# Nanobody mutants against a Spirochaetota anti-sigma factor antagonist

The nanobody covered two helices and their adjoining loops on an anti-sigma factor antagonist from an unclassified Spirochaetota bacterium. This surface was largely hydrophobic, with an aspartate and two serines forming a polar edge.

Target sequence, possibly one domain of the protein: MDITISNQTDDMAIVSISGKFTIEDVHPFKDKTGPLIKDTMKTILMNLGEMEYIDSSGIGALILLTNSSKNLNIDLIIYNIQKEIMNVFKIAYLDKFFHIVPAAELKKAFPDIHL

Starting nanobody (VHH): QVQLQESGGGLVQPGGSLRLSCAASGSIPFGEIIGWYRQAPGKQREPVAISDSRTSTIYAEPVKGRFTISRDNAQNKVYLQMNSLKPEDTAVYYCWLMPIDPGLSSWGQGTQVTVSS

Numbering ran sequentially along each chain, without an antibody numbering scheme. All structures were computed, and each reported effect came from a prediction model's score for the interface, not from a measurement.

Initially, the binder's CDR3 loop lay across target D55, S56, I59 and V88, while CDR2 reached target I63 and N67. Binder framework residues Y37, R45 and W107 gathered around target Y93. Each mutant was compared with the parent sequence, the best design up to that point.

## I100K

I100K in CDR3 left predicted binding about the same. Lysine, like isoleucine, rested against target D55 and made a backbone-to-backbone hydrogen bond with target S56. A positive charge beside the aspartate brought no evident benefit.

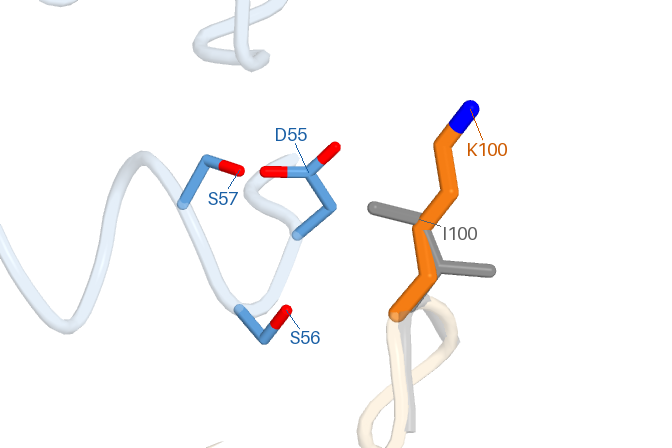
I100K beside target D55, S56 and S57, with the old side chain in gray, the new one in orange and target residues in blue. Throughout, dashed lines are the polar contacts of just the one model drawn; some don't hold up in repeat predictions, and the text doesn't count them.

## R54E + I100H

R54E + I100H was level with the parent sequence by the score. In CDR2, R54 had touched target I23 and hydrogen-bonded to target S57, whereas glutamate only grazed target K30. Binder H100 added a hydrogen bond to target D55, and binder D52 met target G60. The gains and losses may have offset each other.

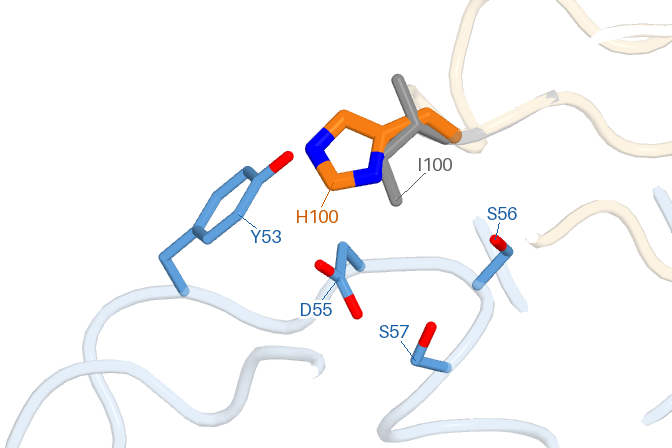
I100H with target Y53, D55, S56 and S57.

## I100V

By the model, I100V was about as likely to bind as the parent sequence. The smaller valine preserved both the contact with target D55 and the backbone bond to target S56, suggesting that isoleucine's extra carbon mattered little.

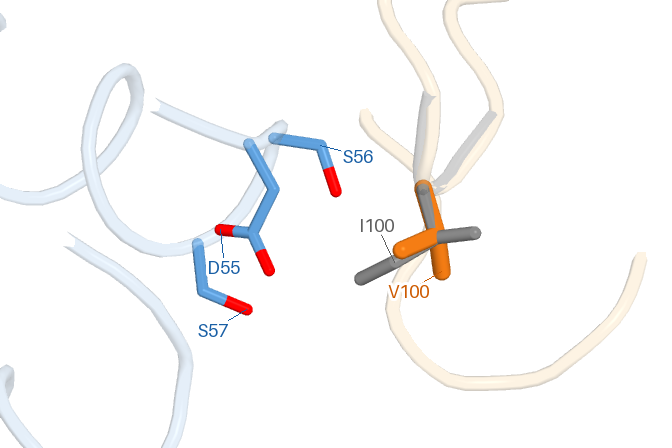
I100V near target D55, S56 and S57.

## E32D + I100H

E32D + I100H made no clear difference to predicted binding. The shorter acid in CDR1 lost a faint contact with target S56, and binder P99 lost its backbone hydrogen bond to that serine. Histidine again hydrogen-bonded to target D55. The starting design remained the parent sequence.

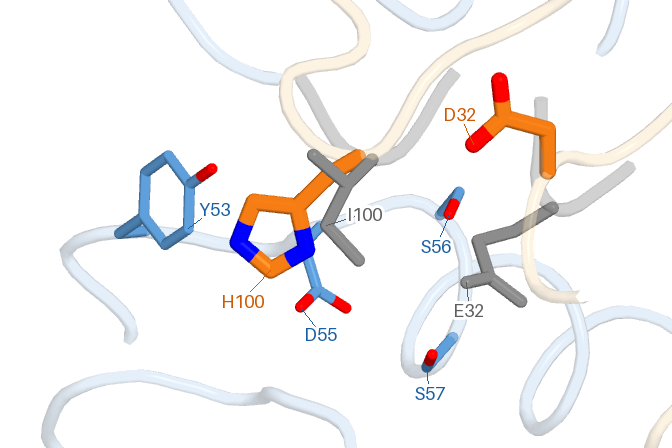
E32D + I100H with target Y53, D55, S56 and S57.

## G103L

G103L was predicted to improve binding and was carried forward. This CDR3 glycine had made no consistent contact, while leucine brushed target I91. So light a hydrophobic contact hardly explained the gain, although replacing a flexible glycine might also have steadied the loop.

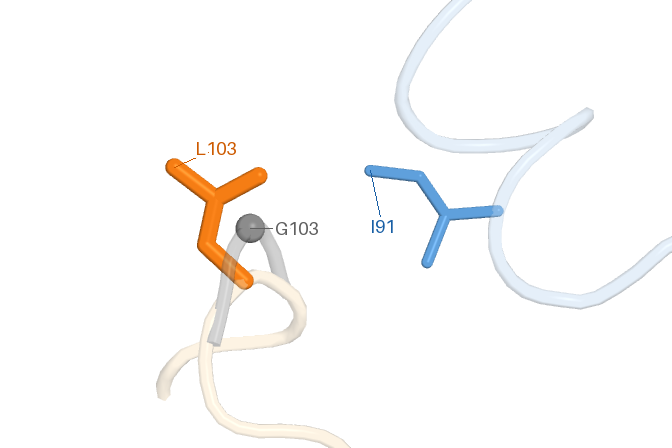
G103L next to target I91.

## R54N + I100W

R54N + I100W was inferior by the score. Asparagine gave up arginine's contacts with target I23 and S57, while tryptophan kept the isoleucine's contacts and added a hydrogen bond to target D55. Losing the arginine had been tolerated in R54E + I100H, so tryptophan's bulk was a possible cause, but neither change was tested alone.

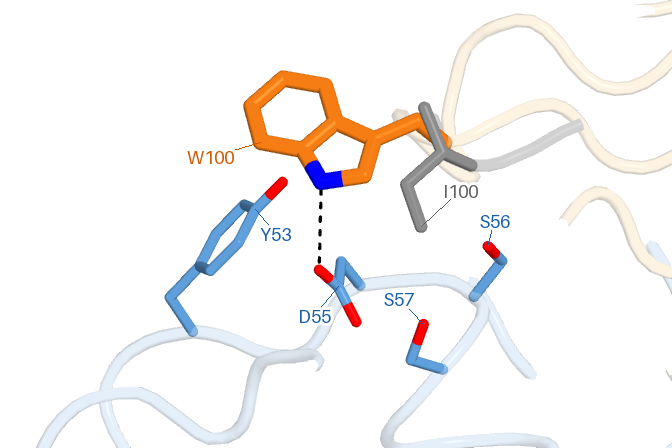
I100W beside target Y53, D55, S56 and S57.

## G31H

With G31H in CDR1, predicted binding was essentially unchanged. Histidine made only a glancing contact with target S56, where glycine had made no steady one. The change was not kept.

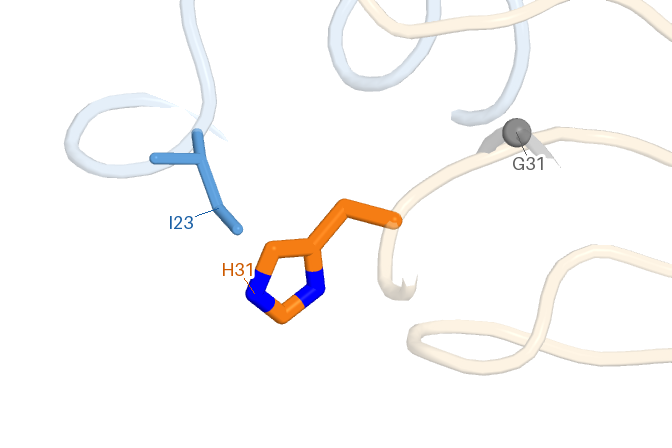
G31H and target I23, with the old binder superimposed on the new pose.

## I33V

I33V made the nanobody less likely to bind, by the model. This CDR1 isoleucine had lain against target S56 and I59, but valine reached only the serine. The shorter side chain probably left hydrophobic target I59 less well covered.

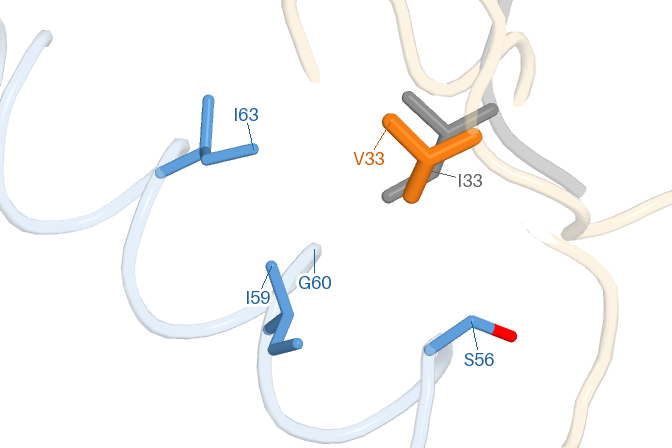
I33V with target S56, I59, G60 and I63.

## T55I + M98H

T55I + M98H was predicted to impair binding severely. In the parent sequence, T55 in CDR2 touched target L64, and M98 in CDR3 sat against target S56 and I59. The model could not place the mutant reliably, so its contacts were unknown. A polar ring may have fitted poorly where flexible methionine had covered target I59, but the two changes were not separated.

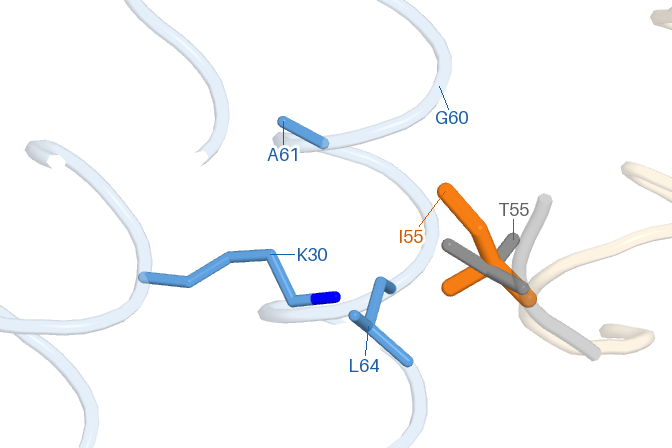
T55I with target K30, G60, A61 and L64.

## I58L

I58L in CDR2 was comparable to the parent sequence by the score. Leucine retained contacts with target I63, N67 and F97 and extended to target T66 and K70. Binder I33 also reached target I63, and binder P47 met target K96 and F97. The wider footprint brought no predicted advantage, and isoleucine stayed.

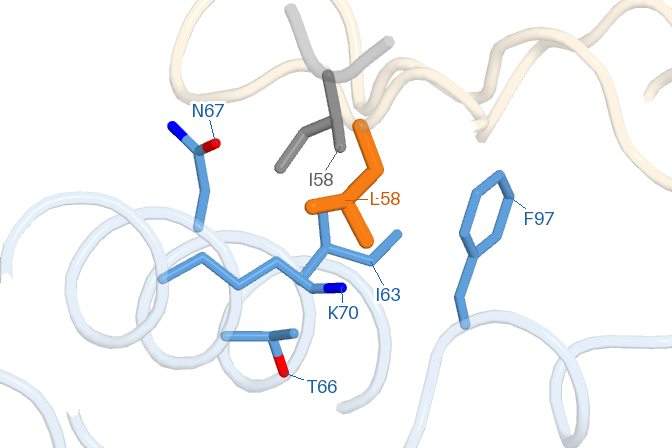
I58L among target I63, T66, N67, K70 and F97.

## P102V + L103I

The CDR3 mutant P102V + L103I was less likely to bind, by the model. Valine kept proline's contacts with target D55 and V88 but exchanged target I59 for S56. Isoleucine lost leucine's light touch on target I91. Reduced hydrophobic contact or the loss of proline's backbone constraint could have been responsible.

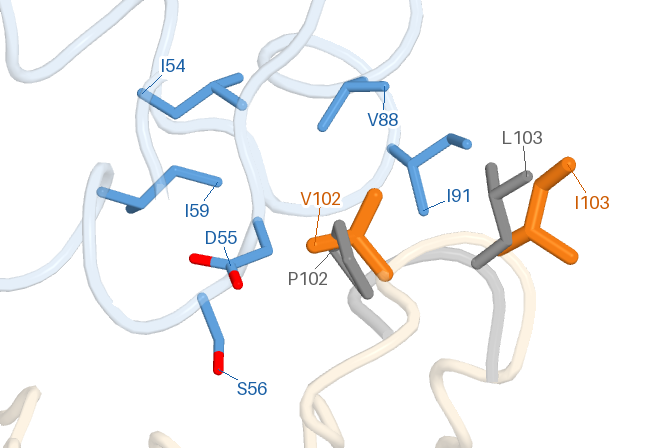
P102V + L103I with target I54, D55, S56, I59, V88 and I91.

## I58V + I100H

I58V + I100H was predicted neither to improve nor to impair binding. Valine still reached target I63, N67 and F97, and histidine maintained the contacts with target D55 and S56. Binder L103 gained a contact with target V88, to no apparent effect.

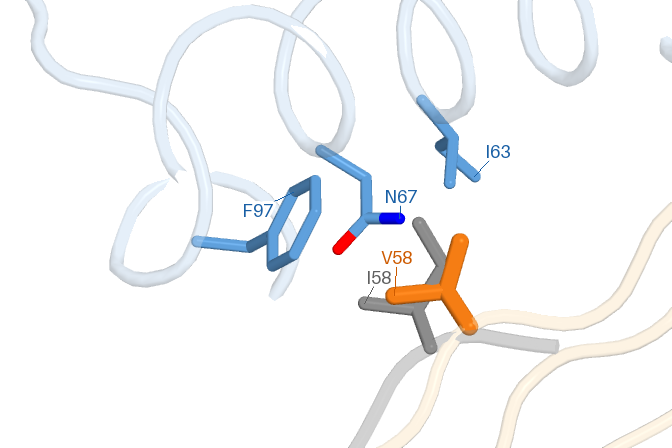
I58V beside target I63, N67 and F97.

## I58F

By the score, I58F roughly matched the parent sequence. Phenylalanine stayed against target F97 but lost target I63 and N67, while binder L103 again reached target V88. Binder position 58 thus seemed to accept hydrophobic side chains of several sizes.

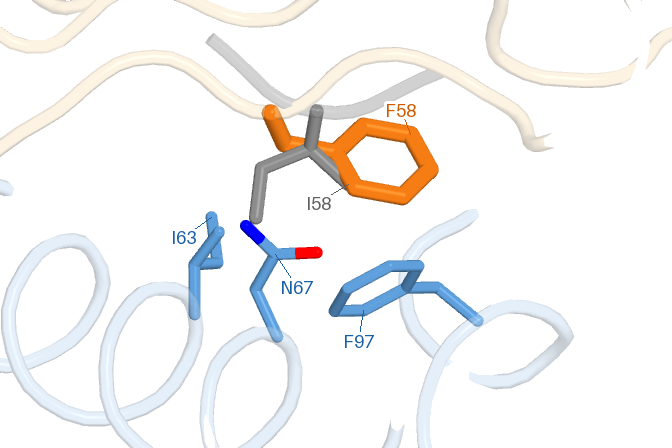
I58F with target I63, N67 and F97.

## D52V

D52V in CDR2 was superior by the score and joined G103L in the parent sequence. Aspartate had only skimmed target G60, whereas valine settled against target G60, I63 and L64. Glycine leaves a hollow on a helix, and with aliphatic neighbours this one probably suited valine better than a charged group that is costly to bury. Binder S56, L103 and W107 also gained contacts with target L64, V88 and A92, respectively.

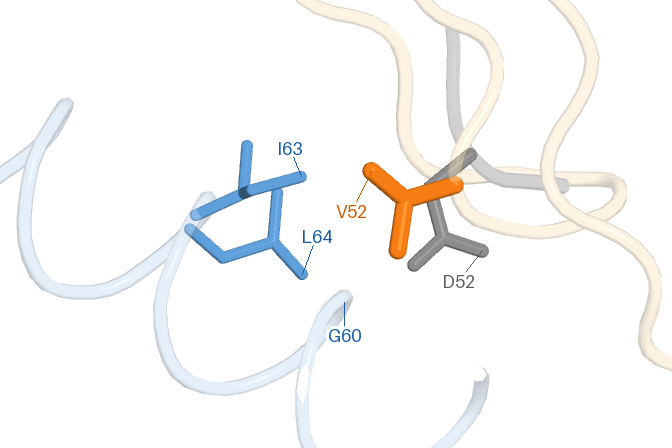
D52V next to target G60, I63 and L64.

## I58L + P102T

I58L + P102T was far less likely to bind, by the model. Leucine kept the same target partners as isoleucine, but the CDR3 contacts were rearranged. Threonine lost proline's packing against target D55, I59 and V88 and took over the backbone bond to target S56 from binder I100, which also left target D55. Binder L103 met target I54 and D55, and binder D101 came close to the like-charged target D55. Because I58L alone had been neutral in an earlier parent sequence, P102T was the likelier cause.

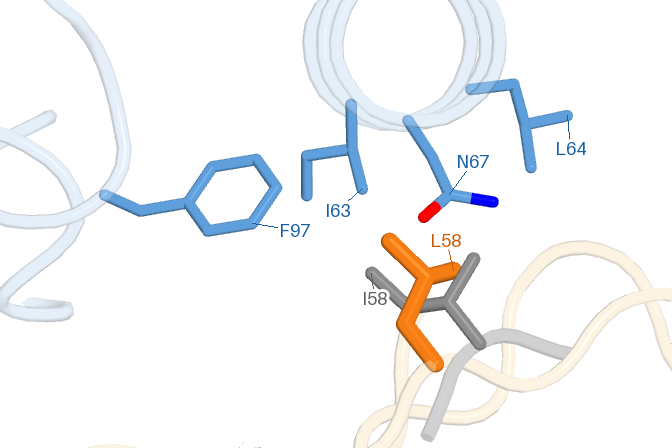
I58L with target I63, L64, N67 and F97.

## G31H + S105Q

G31H + S105Q was predicted to improve binding, and both changes were kept. Histidine made no lasting contact, losing a backbone hydrogen bond to target S56 that glycine had formed in this parent sequence. In CDR3, S105 had lacked a steady partner, while the longer glutamine lay against target I91 and A92. That reach, and the earlier neutrality of G31H, pointed toward S105Q, though it was never tested alone.

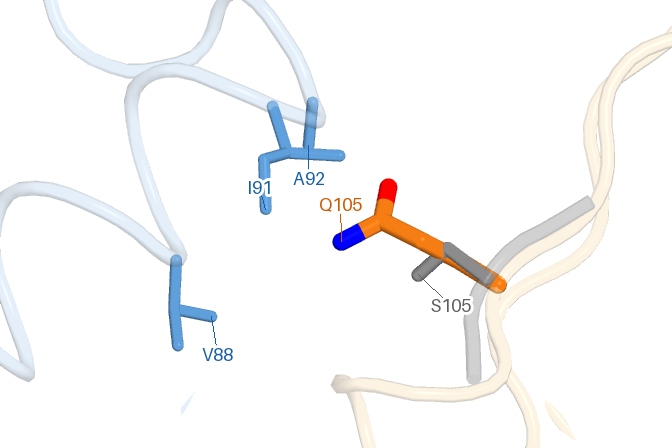
S105Q beside target V88, I91 and A92.

## G31H + D52V + G103L + S105Q

The best design overall carried G31H + D52V + G103L + S105Q. It was far superior to the starting design by the score, and its interface was predicted with confidence.

Final sequence: QVQLQESGGGLVQPGGSLRLSCAASGSIPFHEIIGWYRQAPGKQREPVAISVSRTSTIYAEPVKGRFTISRDNAQNKVYLQMNSLKPEDTAVYYCWLMPIDPLLQSWGQGTQVTVSS

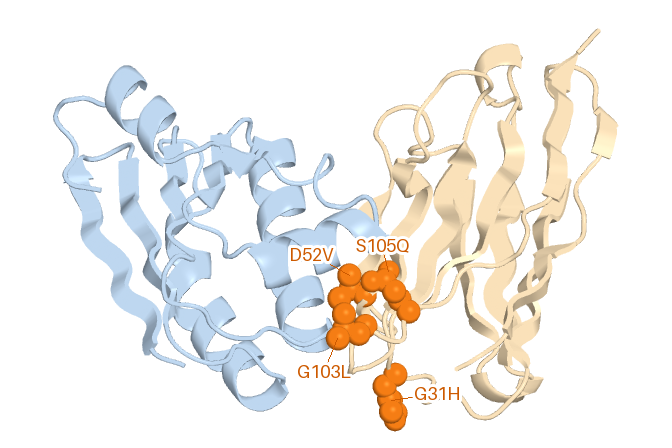
The whole final complex, with the target in pale blue, the binder in pale orange and the side chains of G31H + D52V + G103L + S105Q as orange spheres.

## What the predictions favored

At the target's polar edge, the predictions favored a CDR3 that offered backbone hydrogen bonds to target S56 from binder positions 99 and 100, flanked by M98 and P102 covering target I59. Binder Y37, Q44, R45, W96 and W107 lay around target A92 and Y93, but were never varied.

The clearest gains came from valine at binder position 52, facing target G60, I63 and L64, and from leucine at binder position 103, although that leucine had no firm contact in the final model. A longer side chain at binder position 105, such as glutamine, probably helped by reaching target I91 and A92. Binder position 58 tolerated several hydrophobic residues, and position 100 accepted isoleucine, valine, lysine or histidine.

The predictions argued against shortening binder I33 and, from paired changes only, against replacing P102. T55I + M98H and R54N + I100W were also disfavored as combinations. Overall, they favored nonpolar contact with the target's helices and an undisturbed CDR3 backbone, while mutants offering target D55 a positive charge or an extra hydrogen bond showed no gain.